# Nanobody substitutions against a GNAT family acetyltransferase

The target is a GNAT family acetyltransferase from Pseudomonadota.

Target sequence: MPELTDPLKALLSFQHALQNRMVVPRPGELDPSVLVYADRPAGEPRFTYVRLEGLKVAALVNFTPSDPFEPGIPCYGIGYAVHQNFRGQGRAQSLVKAAIAELRNGLARNGIPIFHIEAIVGADNIASQHVAAATLSPDAKPGTDQYSGVPIFQYVRKIEPR

Starting nanobody, numbered sequentially like the target: QVQLVESGGGLVQAGGSLRLSCAASRRISSFYFMAWFRQAPGKEREFVAKIRWSSGKLTYGDSVKGRFTISRDKGKNTVYLQMDSLKPEDTAVYYCAAKAGRGYGGFLDYFDYWGQGTQVTVSS

Computed backbone of the complex, before any changes:
Amino acid sequence: MPELTDPLKALLSFQHALQNRMVVPRPGELDPSVLVYADRPAGEPRFTYVRLEGLKVAALVNFTPSDPFEPGIPCYGIGYAVHQNFRGQGRAQSLVKAAIAELRNGLARNGIPIFHIEAIVGADNIASQHVAAATLSPDAKPGTDQYSGVPIFQYVRKIEPR
Amino acid sequence: QVQLVESGGGLVQAGGSLRLSCAASRRISSFYFMAWFRQAPGKEREFVAKIRWSSGKLTYGDSVKGRFTISRDKGKNTVYLQMDSLKPEDTAVYYCAAKAGRGYGGFLDYFDYWGQGTQVTVSS
């Protein structure tokens, strides 16, 4: 049975890549404490945002393309995680807010001023639900993930120019 | 558990065509993406083509755009790669891959399942 994708795997994998100099992230344009890495692992853009504590990745947010809700308006699936040693200090909420701002800025420069962000969160993952509610939308839509069959909540935020 | 099996590789002259097939042991509509990658000796694995099952959206690598076509056959539970105007630099082992769920998660291990590969050799 397929499972929900686990963003903690992305955090630990990025930590490994960083430690082995496989990636060289850059400081964010808006918040230099946020490090940014962009790649195209399957021919489409993926954006990764991290904050470090020393040499360790304390928190990670990533965006990957998802099916659009409206024709002509891109949608990005968001994943986020906090390393177990750094939890309980609002790091996920803080980094998600900063990452959305950086993504909006970068996409606008590239002719994409309007897009959606989608979070698919397991129904048993209360901590991630609180983060999504605080950063994306207070309106969780219950459902079933069509690929894994597990219960989820969907959170969608439309990002527009300010 | 999930098996992906490539077929259709072989030897072909430059300018020729081949069609690769990827058969899955699980219904392919249950995958988020199915894709082709290739790896030539001494080189990094390279993205070739991807199909998003839900929408049918196609994405191609720059080196194959206009020459290769990814497609699907729901009746045969199979994904294809039609390769036209083949060049010697297309010589590689071609791999089928699948991503079971949505595209956020693992950084280095983006795809969940891989086939064993099929050799394509393009002679001049």
């Amino acid at each position: 049975m397929p499972e929900l994708t686990d963003p903690l795997k992305a955090l630990l994998s990025f930590q490994h890549a960083l430690q082995n100099r496989m990636v060289v992230p850059r400081p964010g344009e808006l918040d230099p404490s946020v490090l940014v890495y962009a790649d195209r692992p399957a021919g489409e853009p993926r954006f990764t945002y991290v904050r470090l504590e020393g040499l360790k990745v304390a928190a990670l947010v990533n965006f990957t393309p998802s099916d659009p809700f409206e024709p002509g308006i891109p949608c990005y699936g968001i994943g986020y995680a906090v390393h177990q040693n750094f939890r309980g200090q609002g790091r996920a909420q803080s980094l998600v807010k900063a990452a959305i701002a950086e993504l909006r800025n970068g996409l606008a420069r590239n002719g994409i001023p309007i897009f959606h962000i989608e979070a698919i969160v397991g129904a048993d993952n209360i901590a991630s639900q609180h983060v999504a509610a605080a950063t994306l939308s207070p309106d969780a839509k219950p459902g079933t993930d069509q690929y894994s069959g597990v219960p989820i909540f969907q959170y969608v935020r439309k990002i527009e120019p300010r | 558990q999930v098996q992906l099996v490539e077929s259709g590789g072989g030897l072909v002259q430059a300018g020729g065509s081949l069609r690769l097939s990827c058969a899955a042991s699980r219904r392919i509509s249950s995958f988020y993406f199915m894709a082709w990658f290739r790896q030539a000796p001494g080189k990094e694995r390279e993205f070739v083509a991807k199909i998003r099952w839900s929408s049918g959206k196609l994405t191609y690598g720059d080196s194959v755009k206009g020459r290769f076509t990814i497609s699907r056959d729901k009746g045969k539970n199979t994904v294809y790669l039609q390769m036209d105007s083949l060049k010697p630099e297309d010589t590689a082992v071609y791999y089928c891959a699948a991503k079971a769920g949505r595209g956020y998660g693992g950084f280095l291990d983006y795809f969940d399942y891989w086939g064993q590969g099929t050799q394509v050799t393009v002679s001049s």

All structures and binding outcomes here are computed predictions, not measurements.

## CDR3 against the target's helix and strands

The first mutant carries F107M. The binder's Phe107, in CDR3, sits in a target pocket formed by Ser13, Phe14 and Ala17 of a helix, together with Val23, Tyr37 and Arg46. With this substitution, the binder is predicted to bind far worse than the baseline, the best design so far. Methionine still reaches Phe14, Ala17 and Tyr37 but loses Val23 and Arg46. A flexible chain probably fills this pocket less well than a broad ring.

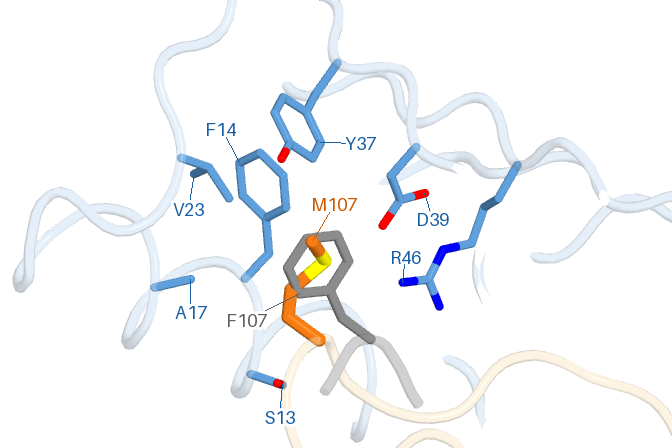
F107M near target Phe14, Ala17, Tyr37 and Arg46, with the old side chain gray, the new one orange and target residues blue. Dashes in these pictures mark polar contacts in a single prediction; the description keeps to bonds found in a majority of the models.

The next mutant pairs A100M with R102Y in CDR3. Ala100 only grazes target Tyr147, while Arg102 forms a salt bridge with Glu118, lies against Ile120 and Tyr147, and hydrogen-bonds to Thr5 through its backbone. Predicted binding is far worse than the baseline's. Met100 finds no stable partner, Tyr102 offers Glu118 only a neutral hydrogen bond, and the pose shifts. Losing the charge pair may matter, but the two substitutions cannot be separated.

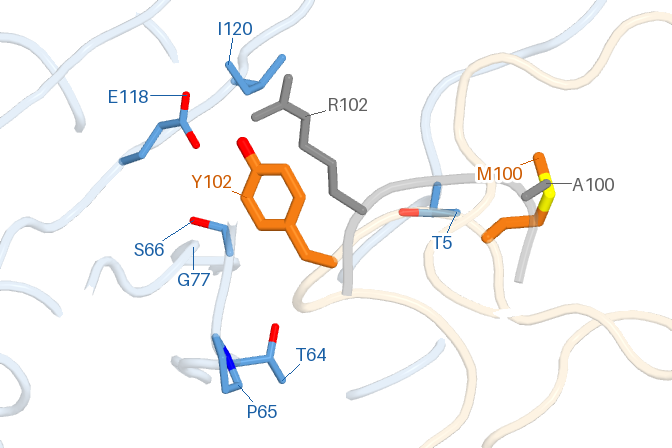
R102Y and A100M with target Thr5, Ser66, Glu118 and Ile120.

F107E puts a carboxylate in place of the ring that contacts target Phe14 and Tyr37. Computed affinity stands far below the baseline's. Glutamate leaves the pocket and merely brushes target Ala42 as the binder shifts. Burying a charge among largely nonpolar groups is probably too costly, even with target Arg46 nearby.

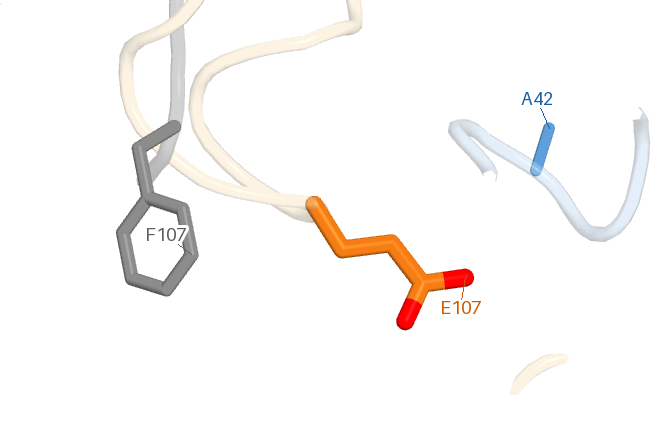
F107E near target Ala42, with the old binder laid onto the new pose.

Y104R and F107V together replace two CDR3 rings. Tyr104 rests on target Ile78 and Gly79 and hydrogen-bonds to the Ile120 backbone, while Phe107 occupies the pocket. If you make both, predicted binding drops sharply. Arg104 finds hydrogen bonds to target Thr64 and Gly77, but Val107 packs only against Phe14. An underfilled pocket is a plausible cause, though the arginine may contribute.

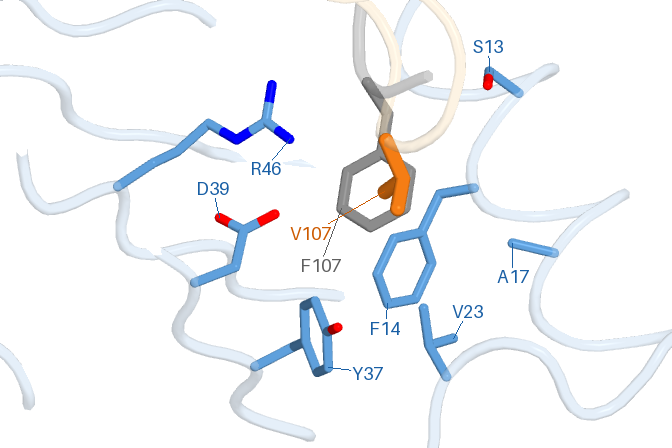
F107V with target Ser13, Phe14, Ala17 and Tyr37.

## The target's loops at Pro65, Tyr147 and Glu44

Y32N alters a CDR1 tyrosine that lies against target Tyr147 and hydrogen-bonds to the Pro65 backbone. In terms of binding, it is predicted to leave the binder far inferior to the baseline. The mutant cannot be placed reliably on the target, so its contacts are unknown. Asparagine can hydrogen-bond, but presumably lacks the ring's reach and surface.

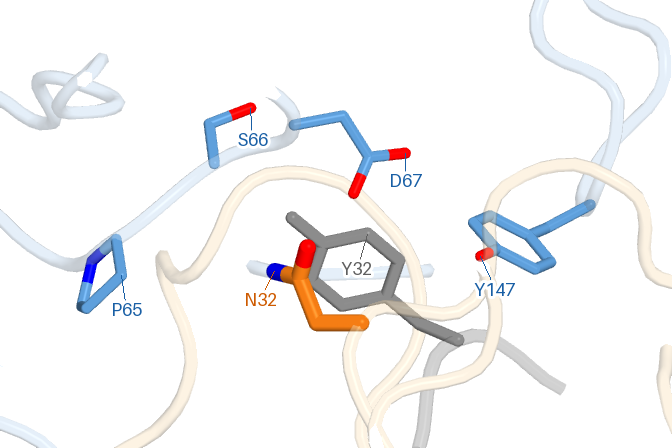
Y32N with target Pro65, Ser66, Asp67 and Tyr147.

K57V replaces a CDR2 lysine that forms a salt bridge with target Glu44. The predicted binding verdict is unfavorable. Valine makes no lasting contact, and the missing charge pair is the likely cost. The binder's Lys50 and Arg52 also pair with Glu44, which may cushion the loss.

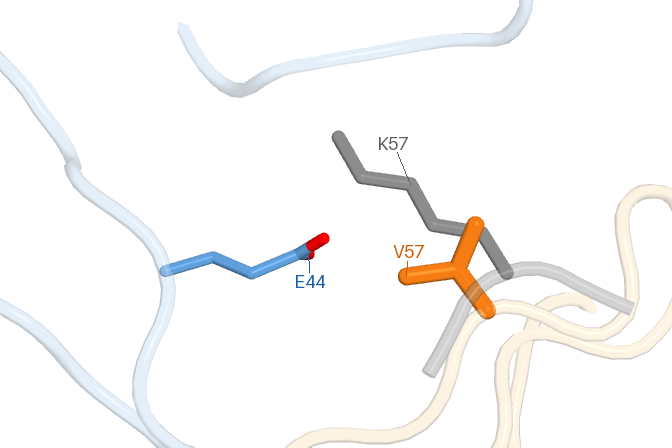
K57V with target Glu44.

Y32L puts a branched hydrophobic chain where tyrosine meets target Pro65 and Tyr147. If it is made, the binder is expected to bind far worse. Again, no dependable pose emerges. Hydrophobicity alone seems insufficient here, which points toward a need for an aromatic ring.

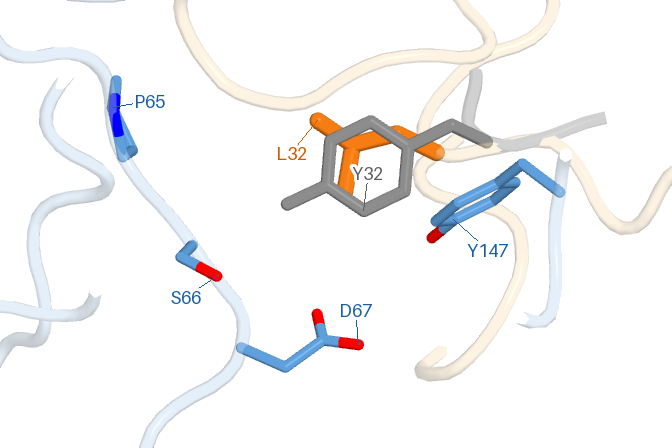
Y32L with target Pro65, Ser66, Asp67 and Tyr147.

D109G removes a CDR3 aspartate that has no persistent target contact. Modelled binding is worse than the baseline's. Glycine makes no contact either, and the binder's Tyr104 gains one with target Thr64, so the contacts do not explain the decline. Glycine may loosen the loop.

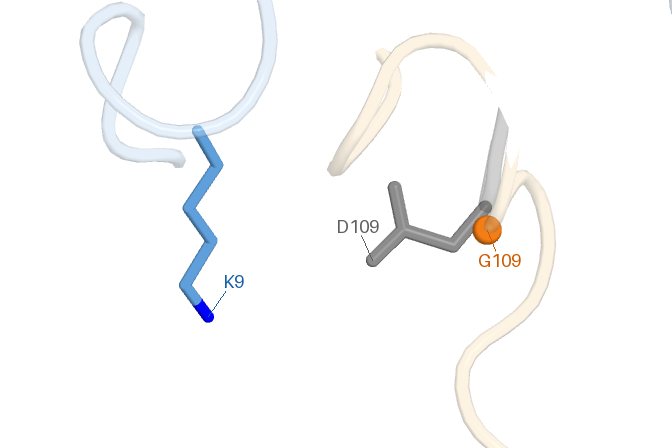
D109G with target Lys9.

Y32T puts a small hydroxyl-bearing side chain in place of the tyrosine touching target Pro65 and Tyr147. Predicted affinity falls far below the baseline's. Threonine holds neither partner. Despite a few new contacts elsewhere, the binder's Phe47 loses target Ala42 and Gly43, and Lys57 loses Glu44. The ring may help seat the whole binder.

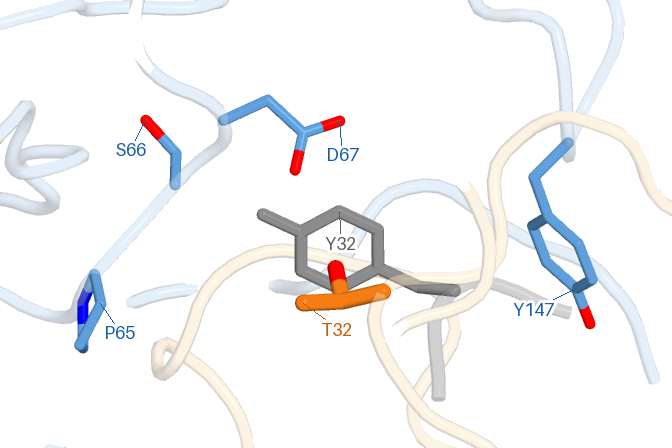
Y32T with target Pro65, Ser66, Asp67 and Tyr147.

## The target's Glu118, pocket and Gly43 loop

R102N replaces the CDR3 arginine that pairs with target Glu118 and lies across Ile120 and Tyr147. If you make it, computed binding goes down steeply. Asparagine only skims target Leu4 and Thr5, and the binder's Tyr32 and Phe47 lose packing too. As with the tyrosine tried earlier, the positive charge is gone, suggesting that this site favors a long, basic side chain.

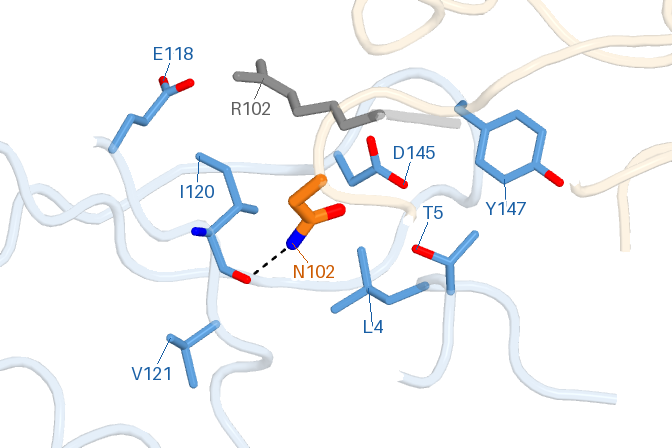
R102N with target Thr5, Glu118, Ile120, Asp145 and Tyr147.

F31N changes a CDR1 phenylalanine that makes only glancing contact with target Tyr147. It is predicted to make the binder far inferior to the baseline, and no trustworthy pose results. So faint a contact does not explain this; the ring may instead support the shape of CDR1.

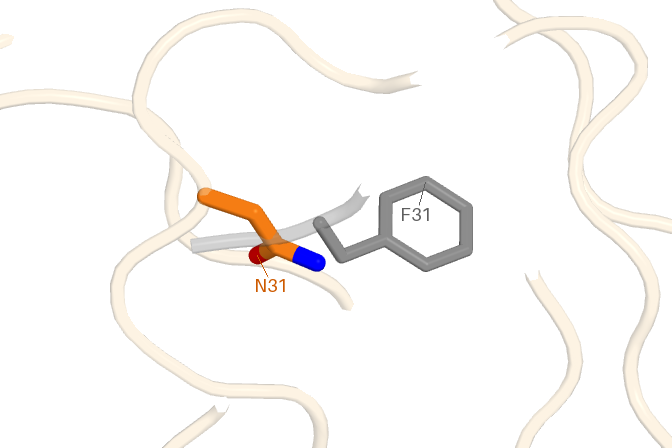
F31N, with no target residue close enough to be drawn.

F107L tries leucine in place of the ring that spans the target's pocket from Phe14 to Arg46. Here the computed verdict is unfavorable, though less so than for the other substitutions at this position. Leucine hydrogen-bonds to target Ser13 through its backbone, a bond the binder's Leu108 loses, but shows no steady packing. The contacts do not explain why it fares better than methionine, yet all the variants suggest a preference for the ring.

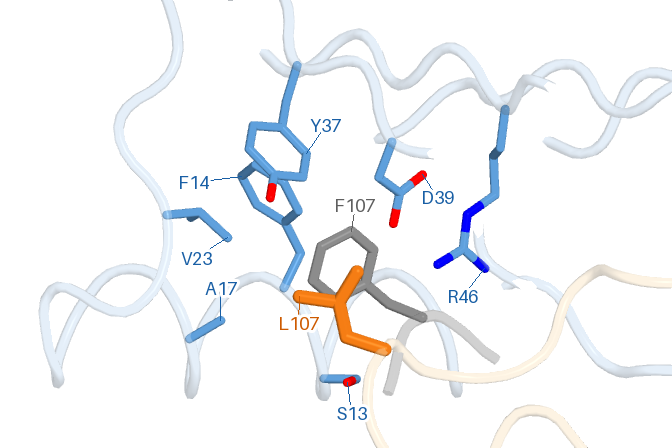
F107L with target Phe14, Ala17, Val23 and Tyr37.

T59M lengthens a CDR2 residue that rests against target Gly43. If it is made, the binder is predicted to bind far worse. Methionine finds no stable contact, the binder's Phe47 comes away from target Ala42 and Gly43, and Lys57 loses its salt bridge to Glu44. The longer chain probably does not fit so close to this loop.

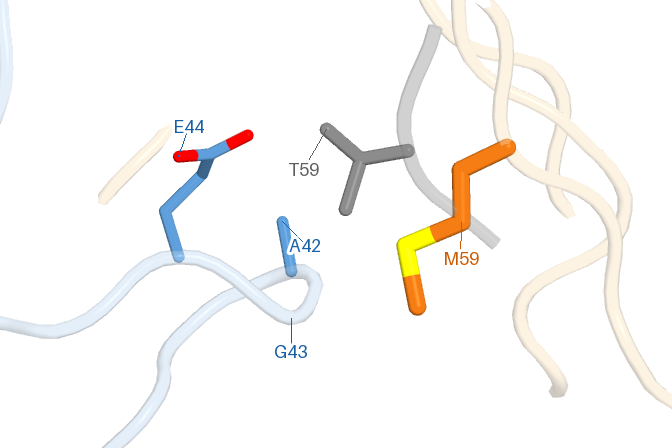
T59M with target Ala42, Gly43 and Glu44.

## The target's N-terminus and the surroundings of Ala42 and Asp67

A100S adds a hydroxyl to the CDR3 alanine at the edge of target Tyr147. Predicted binding is better than the baseline's, and this mutant becomes the new baseline. Serine itself only brushes target Pro2 and Tyr147. However, the binder's Lys99 gains a hydrogen bond to Thr5, Arg102 a salt bridge to Asp145, and Tyr104 a contact with Thr64, while Tyr110 loses Ala42. Any benefit seems indirect, perhaps a resettling of CDR3 in this particular background.

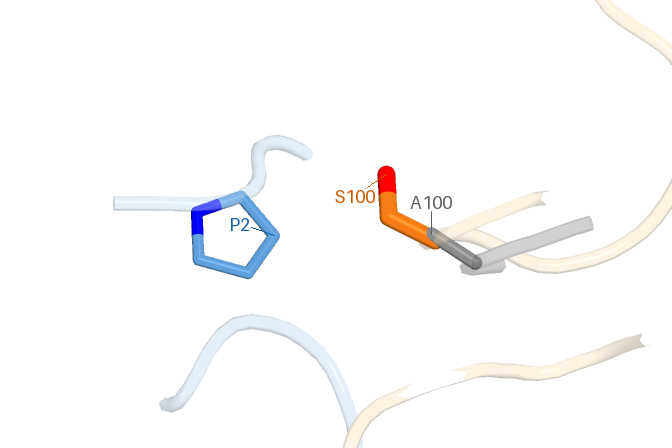
A100S with target Pro2.

Y32W and F111L come together on top of A100S. In this baseline, the binder's Tyr32 contacts target Tyr147, and Phe111 in CDR3 contacts Ala42. Computed affinity stands above the baseline's, so both are carried forward. Trp32 spreads across target Ser66, Asp67 and Tyr147. Leu111 has no steady contact, but the binder's Phe33 and Phe37 now meet Ala42, and Tyr110 hydrogen-bonds to its backbone; Arg102 loses Asp145. A broader ring fits the earlier pattern at position 32, although neither substitution can be credited alone.

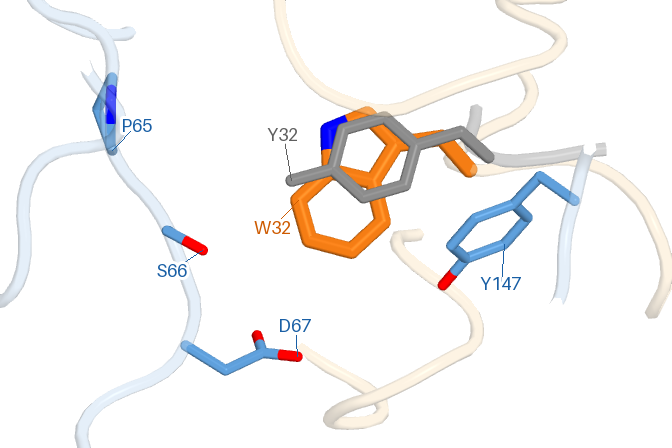
Y32W with target Pro65, Ser66, Asp67 and Tyr147.

Y104F removes the hydroxyl from a CDR3 tyrosine that now hydrogen-bonds to the target's Pro41 backbone and lies against Pro41 and Thr64. If you make it, predicted binding stays about the same, and the baseline keeps tyrosine. Phenylalanine retains both packing contacts and adds Ala42. The hydrogen bond appears dispensable, or is offset by the extra packing.

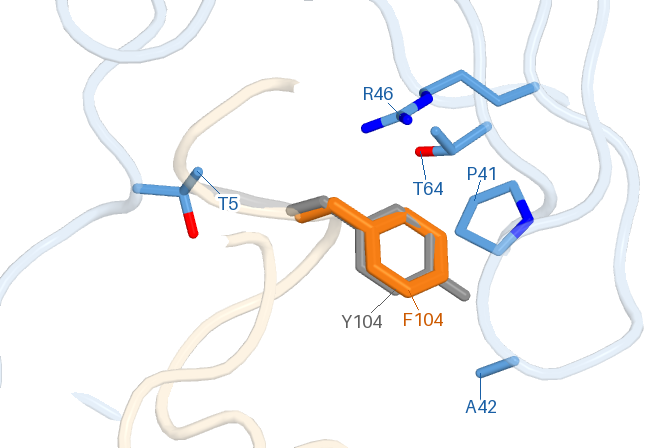
Y104F with target Pro41, Ala42 and Thr64.

S100A reverses the earlier substitution, removing a hydroxyl from a residue that lightly touches target Pro2 and Tyr147. The mutant is expected to bind roughly on par with the baseline, so serine stays. Alanine settles against target Pro2, as does the binder's Arg26, and Ser54 gains a hydrogen bond to Tyr147. With Trp32 and Leu111 present, either small residue seems to serve.

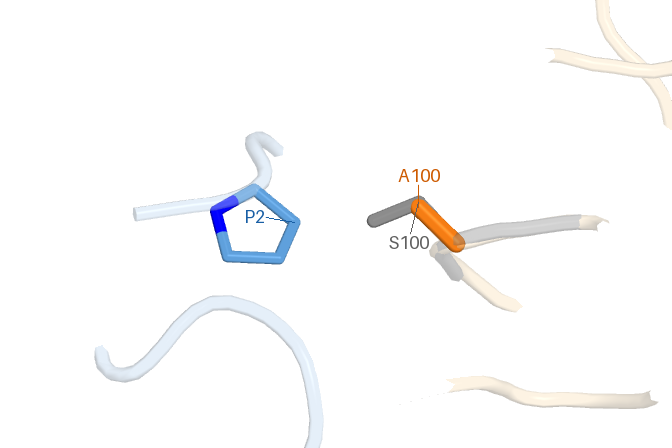
S100A with target Pro2.

W53M replaces a CDR2 tryptophan that has no sustained contact with the target. The predicted verdict is favorable, and the substitution is kept. Methionine makes no steady contact either, and the binder's Ser55 loses a hydrogen bond to target Asp67. The contacts do not account for the gain.

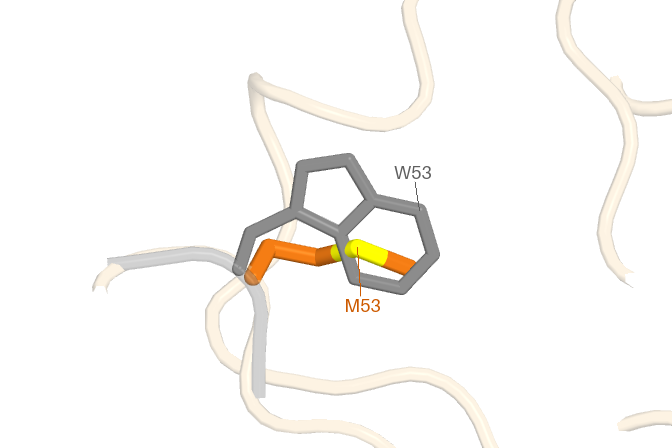
W53M, with no target residue close enough to be drawn.

## The interface as a whole

The best design carries Y32W, W53M, A100S and F111L. It is predicted to bind far better than the starting nanobody, with a confidently modelled interface.

Final sequence: QVQLVESGGGLVQAGGSLRLSCAASRRISSFWFMAWFRQAPGKEREFVAKIRMSSGKLTYGDSVKGRFTISRDKGKNTVYLQMDSLKPEDTAVYYCAAKSGRGYGGFLDYLDYWGQGTQVTVSS

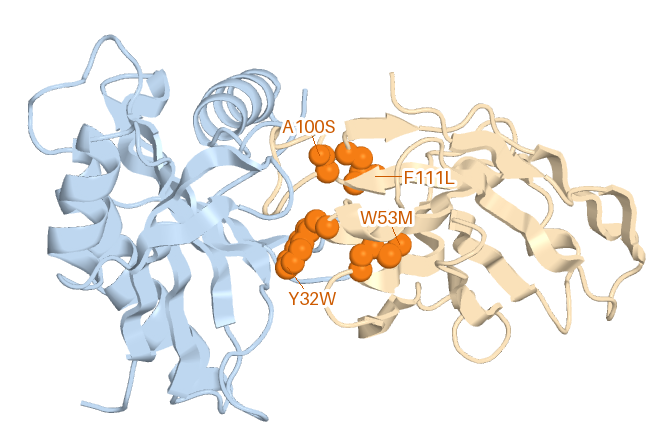
The final complex, with the target pale blue, the binder pale orange and side chains that differ from the start as orange spheres.

The predictions favor aromatic rings at two binder positions: phenylalanine at 107, filling the target pocket around Phe14 and Tyr37, and tyrosine or tryptophan at 32, against target Tyr147. They also favor positive charges facing the target's acidic residues, with Arg102 at Glu118 and Lys57 at Glu44. The binder's Lys50 and Arg52 add salt bridges to Glu44, and Arg52 to Asp67, though neither was varied.

The target's Pro41 to Gly43 stretch appears to want a close fit, with a compact residue such as threonine at binder position 59. In the later designs, position 104 accepts tyrosine or phenylalanine, and position 100 serine or alanine. Phe31, Asp109 and Met53 are favored despite little direct contact, so such positions should not be assumed free to change.

The predictions argue against aliphatic or acidic side chains at 107, nonaromatic ones at 32, removing the charge at 57 or 102, a long chain at 59, and glycine at 109.